# Editing a minibinder against Streptomyces phospholipase A2

The target is phospholipase A2 from Streptomyces, an enzyme that hydrolyzes phospholipids.

Target sequence: MRLHARRRAASRFLIGLTLCGSFLISALPSAAPAAASDAAPRAASGSTQARHTHQVRERADFLMARTYRQFPTYAQQHEKPFDWTTDGCSPPTPRPWAKVFHDACVIHDFGYRNYGGEGLRLDPTEARRKTIDDRLLEEMLRICRDQPNALPDCPGAARTMYQVVRQFGSTAFHVG

Starting binder sequence: MKKKRYLSYKGIKITLEILLEALRKQFKEEGIDEDLAKKNEKFARRFFNMYIKEQEEDEEEEQ

Here is the predicted structure of the unmutated complex.
């Protein structure tokens, strides 16, 4: 039961066929010495919050890099603090393809619901949204390769669903 | 009674015309080969029509 954002995405969309966005990329900055123990909380300091958010984002990045075959094992654990809710393939999708791509869509829901504009807000930017959308395409195409006889024109369906989220998904990502 | 035909994505109503226009704009920006663009549009039209047919069938079963 997610908040339904009702704004049309208006912007130009780029097709990044870049499958491997290296979205783990950015960033492993030199960590402050993030020792395990803060003996007492220090009010007003933003540095402990920034370290925590960075650590949570790094964990989300790891989870987003799992394949559609691996991700369900992690999702079953309901690891805190993440939002693990999903409504399957949110773009309106004919049932045969929605079934075939279900596990890819679950990863995409995780990305939108944890990086986007509500909840944890791990990285609510269009650049991150593109990375999440690219991961959806990558996993759908992997499903197509793993199950070459599942549906006719499986890559065409994957690309159509990808275009729907690229063209129309911005409001769902930023506003929920 | 005839129903308006659109996909609903997170509250956004997407008619076939809206979907195809968005795809054409994207294909032009990317420089996609014209034959490939036409193939992708044909598939998107089929995708849309299959989804709508499923929705119409569901509504009939609920009556």
């Amino acid at each position: 039961m997610r908040l339904h954002a009702r704004r049309r995405a208006a912007s130009r969309f780029l097709i990044g066929l870049t499958l491997c966005g290296s979205f783990l990329i950015s960033a492993l900055p030199s960590a402050a010495p993030a020792a395990a123990s803060d003996a007492a909380p220090r009010a007003a300091s933003g540095s402990t919050q920034a370290r925590h958010t960075h650590q949570v984002r790094e964990r989300a990045d790891f989870l987003m890099a799992r394949t559609y075959r691996q991700f369900p094992t992690y999702a079953q654990q309901h690891e805190k603090p993440f939002d693990w809710t999903t409504d399957g393939c949110s773009p309106p999708t004919p049932r045969p393809w929605a079934k075939v791509f279900h596990d890819a869509c679950v990863i995409h829901d995780f990305g939108y619901r944890n990086y986007g504009g509500e909840g944890l807000r791990l990285d609510p930017t269009e650049a991150r949204r593109k990375t999440i959308d690219d991961r959806l395409l990558e996993e759908m195409l992997r499903i197509c390769r793993d199950q070459p006889n599942a549906l006719p024109d499986c890559p065409g369906a994957a690309r159509t669903m990808y275009q729907v989220v690229r063209q129309f998904g911005s409001t769902a990502f930023h506003v929920g | 009674m005839k129903k308006k035909r659109y996909l609903s994505y997170k509250g956004i109503k997407i008619t076939l015309e809206i979907l195809l226009e968005a795809l054409r704009k994207q294909f032009k920006e990317e420089g996609i080969d014209e034959d490939l663009a036409k193939k992708n549009e044909k598939f998107a039209r089929r995708f849309f029509n299959m989804y709508i047919k499923e929705q119409e069938e569901d509504e009939e079963e609920e009556q």

The site spans the target's proline-rich stretch from S90 to W97 and the helix around R159 to F168. The binder has 63 residues, so higher numbers always denote target residues. All structures and binding changes here are computed, not measured. Each variant is compared with the reference, the best design so far.

## L23->K and E54->D

Binder L23, in helix 1, rests on target Q163, while E54, in helix 2, lies against P94 and R95 and hydrogen-bonds to the R95 backbone. How do lysine and aspartate fare?

Prediction: Computed binding drops sharply, so the reference stays. K23 still meets Q163 and D54 gains a salt bridge to R95, but M50 leaves W97 and Y51 leaves P94. Lost nonpolar packing may outweigh the charge pairing.

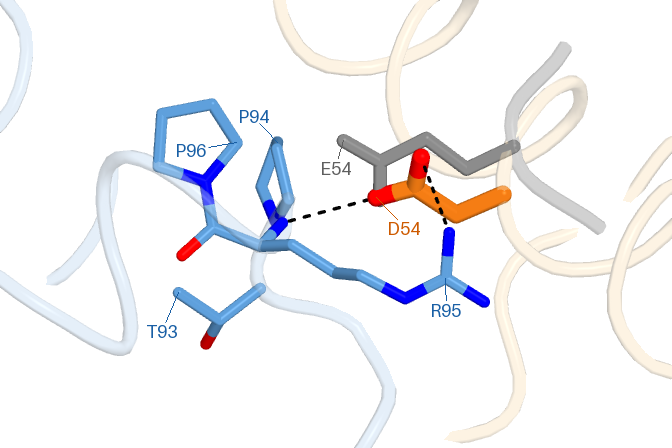
E54->D beside target P94 and R95, with the old side chain gray, the new one orange and target residues blue. In every panel, a dashed line is a polar contact in that particular model; a bond that most other predictions lack is treated as absent in the text.

## R46->L and E54->Q

Binder R46, in helix 2, only grazes target W97 and D153, and E54 sits against P94 and R95. What if both lose their charge?

Prediction: The predicted effect is neutral, and neither edit is kept. L46 has no lasting contact and M50 leaves W97. Q54 preserves the backbone hydrogen bond to R95, suggesting that its charge is dispensable.

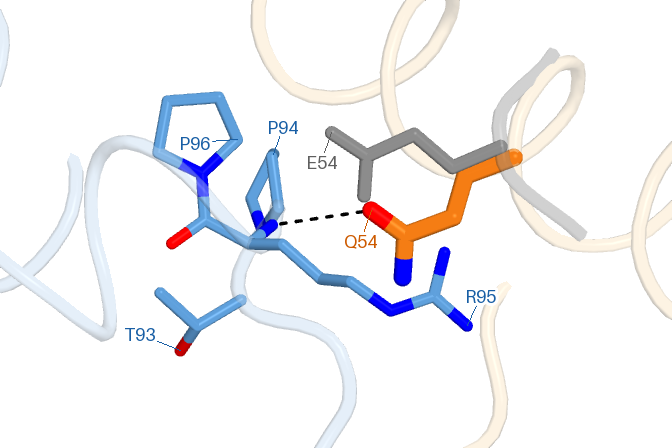
E54->Q beside target P94 and R95.

## K10->P and E29->A

Binder loop residue K10 pairs with target D87, touches A172 and lies near the like-charged R113. E29, in helix 1, has no partner. What do proline and alanine do?

Prediction: Computed binding holds level, leaving the reference in place. P10 retains only A172, A29 touches nothing, and F47 gains V164. Losing an attraction and a repulsion together may balance out.

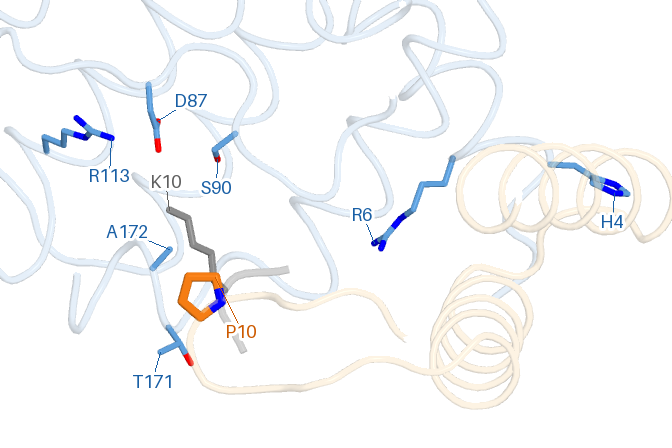
K10->P with target D87, R113 and A172.

## L19->F and E54->F

Binder L19, in helix 1, brushes target V164 and F168, while E54 meets P94 and R95. What happens with phenylalanine at both?

Prediction: The pair is computed to be strongly unfavorable and is dropped. The model cannot place the binder reliably, so crowding by either ring is only a guess.

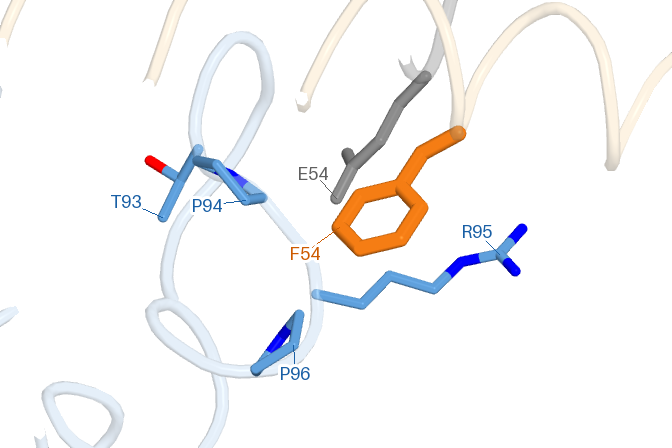
E54->F near target P94 and R95.

## G11->P

Binder G11 lies in the loop between the two strands, without a stable target contact. How does proline affect it?

Prediction: Computed binding goes down, and glycine stays. The binder shifts: L19 gains Q163 and V164, but Y9 loses P92, F168 and G169. Proline's restricted backbone probably reshapes the turn that positions Y9.

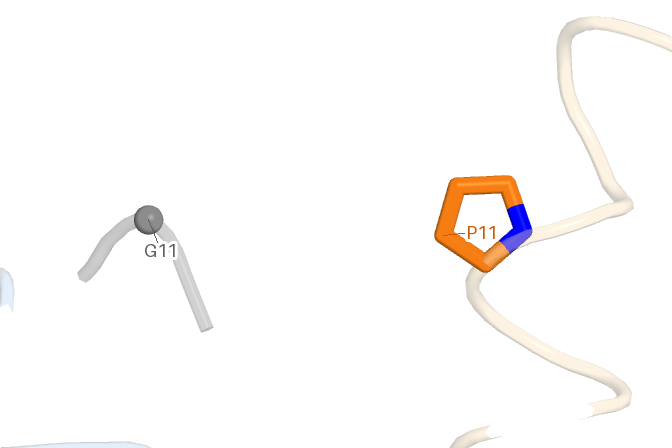
G11->P, with the old binder laid onto the new pose.

## F27->N

Binder F27, in helix 1, makes no consistent target contact. What follows when a small polar side chain replaces it?

Prediction: The predicted effect is positive, and this becomes the reference. N27 has no partner either, but N40 now hydrogen-bonds to target R159 and F47 reaches A157. Removing the ring may let the helices settle closer.

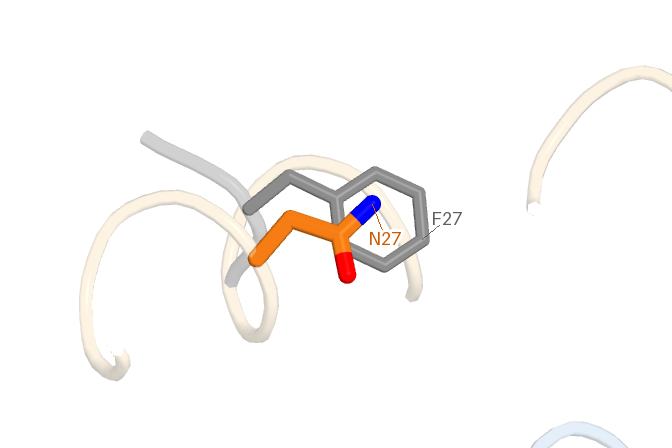
F27->N, with no target residue near enough to draw.

## L7->M and K39->D

Binder L7, in strand 1, touches target P92, whereas K39, in helix 2, has no partner. How do methionine and aspartate compare?

Prediction: Computed binding goes up, and both edits are carried forward. M7 still touches P92 and D39 remains free, so the contacts do not explain the gain.

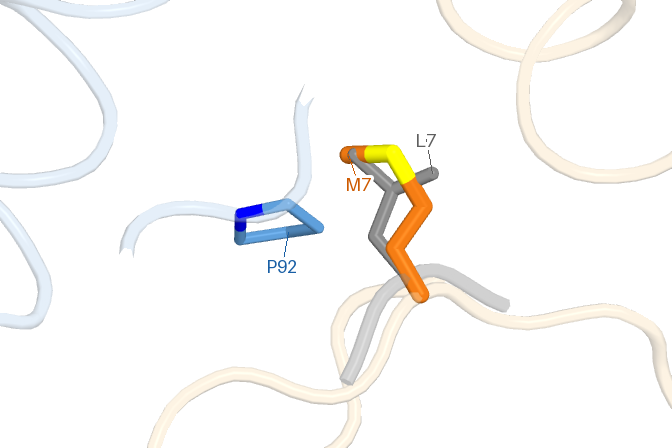
L7->M beside target P92.

## A22->H and Q26->N

In binder helix 1, A22 contacts target Q167 and Q26 contacts Q163. What comes of enlarging one and shortening the other?

Prediction: Computed binding barely moves, so the reference stands. H22 hydrogen-bonds to Q167 and reaches F168, while N26 keeps Q163. L19 loses T160, perhaps offsetting those additions.

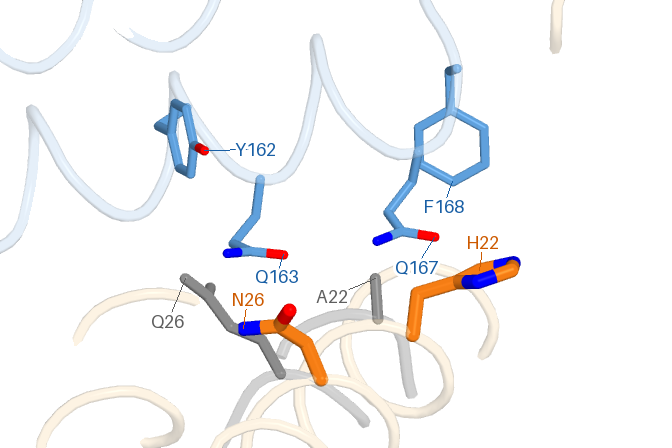
A22->H and Q26->N with target Q163, Q167 and F168.

## L23->A

Binder L23 leans on target Q163. What does trimming it to a methyl group do?

Prediction: The edit is computed to be favorable and joins the reference. A23 hardly reaches Q163, but A22 gains F168, K25 gains Q167 and Q26 gains R166. Less bulk probably lets helix 1 approach the target helix, which would also fit the earlier decline with lysine.

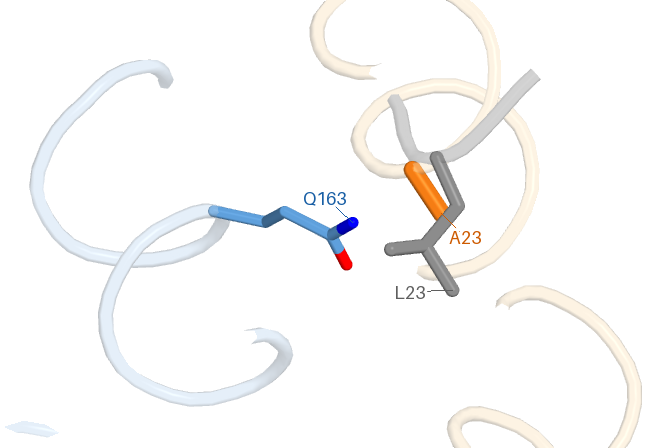
L23->A beside target Q163.

## R46->E and E54->L

Binder R46 now forms a salt bridge with target D153, and E54 still hydrogen-bonds to the R95 backbone. What about a charge reversal plus a leucine?

Prediction: The predicted effect is negligible, and the pair is set aside. E46 has no partner, and L54 lies against P94 and R95 without hydrogen bonding. Neither polar interaction appears essential.

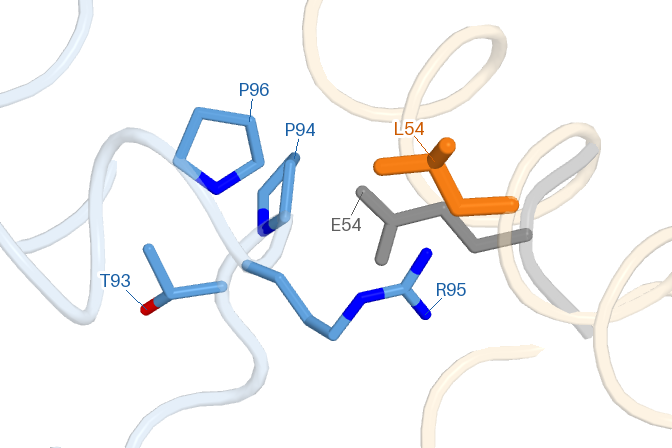
E54->L beside target P94 and R95.

## Y9->V and D58->A

Binder Y9, in strand 1, bridges target S90, P91 and P92 to V164, V165, F168 and G169. D58, in helix 2, pairs with R95. How do smaller side chains perform?

Prediction: The predicted effect is negative, and both originals remain. V9 reaches only P92, A58 loses R95, K10 loses D87 and I12 leaves F168, although D39 pairs with R159. Valine seems too small to span the site, but the lost salt bridges may also matter.

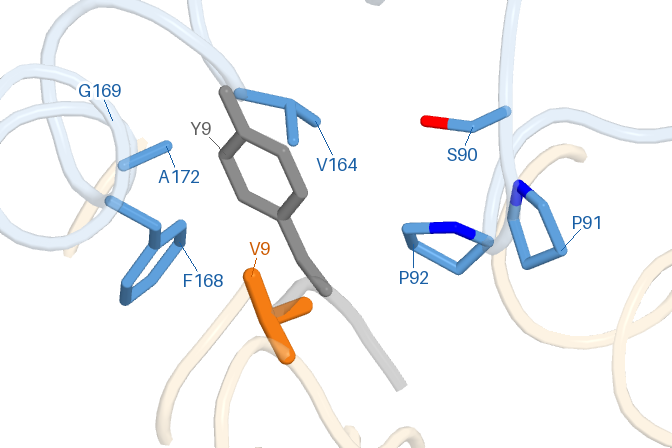
Y9->V with target P92, V164 and F168.

## I14->V and E54->V

Binder I14, in strand 2, touches target F168, and E54 lies along P94 and R95. What results from valine at both?

Prediction: Computed binding falls steeply, so neither is adopted. V14 keeps F168, but V54 only skims its partners. Y9 loses S90 and P91, and N27 loses a hydrogen bond to Q163. Like aspartate, valine may be too short at 54, though neither is tested alone.

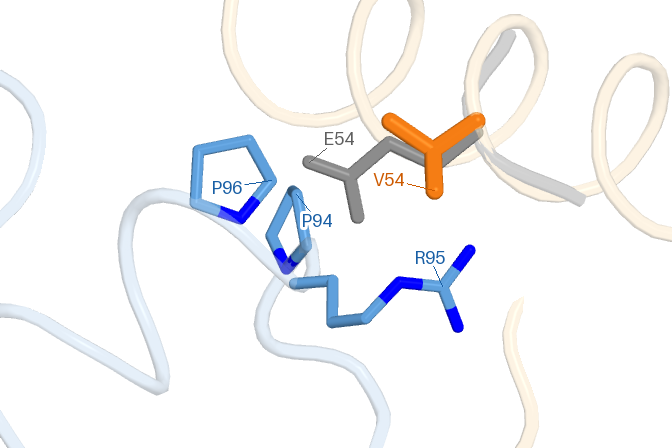
E54->V near target P94 and R95, with the old binder laid onto the new pose.

## M7->W and F47->N

Binder M7 touches target P92. F47, in helix 2, nestles among P92, T93, P94, W97, A157, T160 and M161. What do tryptophan and asparagine change?

Prediction: This variant is computed to be highly unfavorable and is discarded. W7 adds V164, but N47 retains only P94, F43 leaves W97, and Y9 loses V165 and G169. Emptying a largely nonpolar pocket is the likeliest cause, though W7 may contribute.

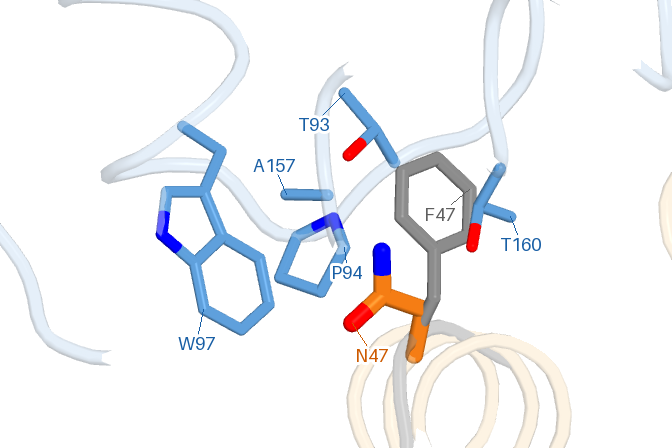
F47->N with target P94, W97 and T160, the old binder laid onto the new pose.

## S8->V and A22->Q

Binder S8, in strand 1, grazes target P92, while A22 fits against Q167 and F168. What is the effect of enlarging both?

Prediction: Computed binding declines, and the reference is retained. V8 still only grazes P92. Q22 loses F168, K25 loses Q167, and N27 loses its bond to Q163. Glutamine may disturb the seating of helix 1, though the earlier histidine suggests size alone is not the cause.

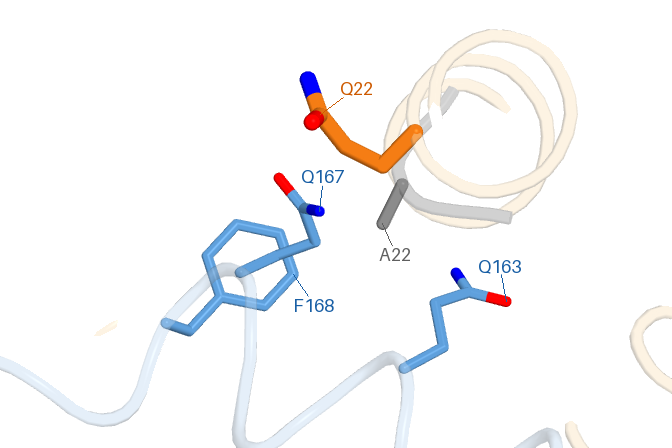
A22->Q with target Q163, Q167 and F168.

## K10->E and I12->H

Binder K10 sits by target D87, R113 and A172, and I12, in strand 2, touches F168. How do glutamate and histidine behave here?

Prediction: Computed binding is essentially unchanged, and the edits are not retained. E10 gives up D87 but touches T171 and A172. H12 keeps F168 and hydrogen-bonds to T171. This edge seems to accept varied chemistry.

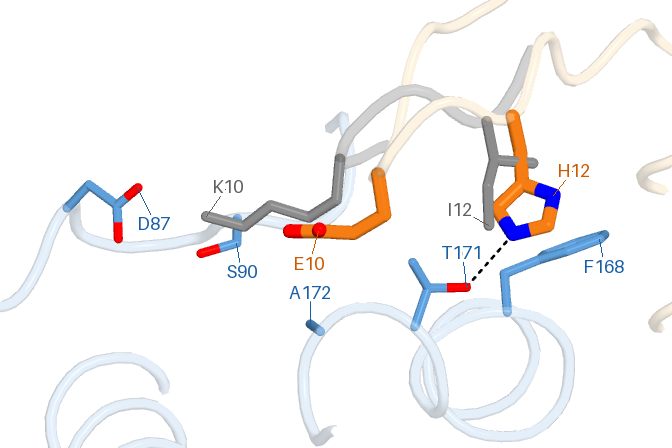
K10->E and I12->H with target D87, F168, T171 and A172.

## E30->D and I32->M

Binder E30, in helix 1, just brushes target Y162, and loop residue I32 has no partner. What do aspartate and methionine bring?

Prediction: The predicted effect is positive, and both edits enter the reference. D30 forms a salt bridge with R159 and M32 lies against it. N27 also hydrogen-bonds to R159, and N40 to Q163. Arginine offers both a charged tip and a nonpolar stem, so either edit could help.

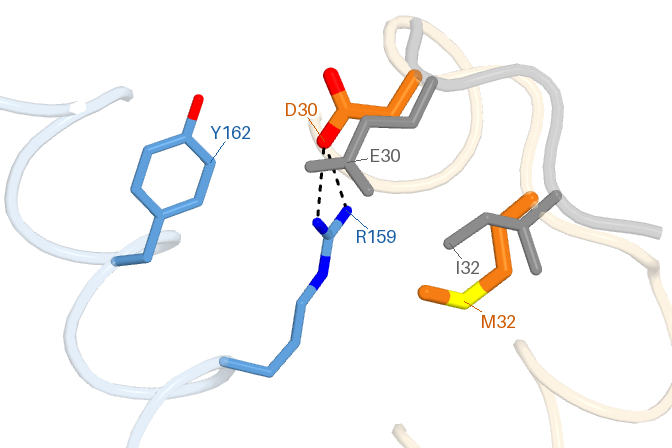
E30->D and I32->M with target R159 and Y162.

## What this target wants from a binder

The best design carries L7->M, L23->A, F27->N, E30->D, I32->M and K39->D. Its modelled interface is confident, and its predicted binding is far better than the starting design's.

Final binder sequence: MKKKRYMSYKGIKITLEILLEAARKQNKEDGMDEDLAKDNEKFARRFFNMYIKEQEEDEEEEQ

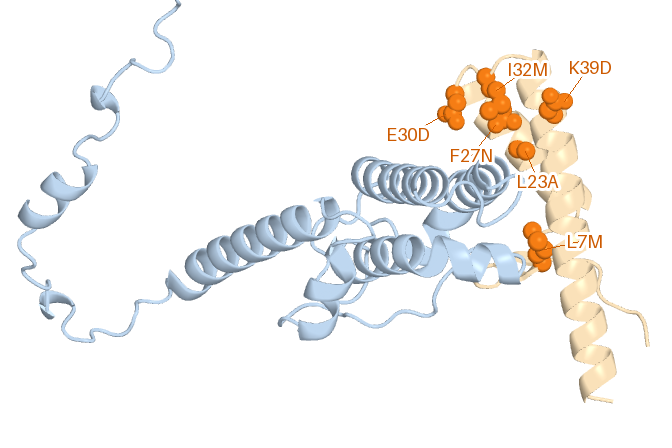
The final complex, with the target pale blue, the binder pale orange and side chains that differ from the start as orange spheres.

The predictions favor aromatic anchors at binder Y9 and F47, bridging the target's proline-rich stretch and helix. Nonpolar side chains surround them: F43, M50 and Y51 along target P92 to W97, and I12, I14, I18 and A22 around F168.

They also favor a small residue at binder 23, asparagine at 27, and aspartate with methionine at 30 and 32, facing target R159. At 54, glutamate, glutamine and leucine all appear acceptable, while the charges at 10 and 46 seem optional.

The predictions argue against proline at 11 and, from paired edits only, against shrinking either anchor, glutamine at 22, lysine at 23, and aspartate, valine or phenylalanine at 54.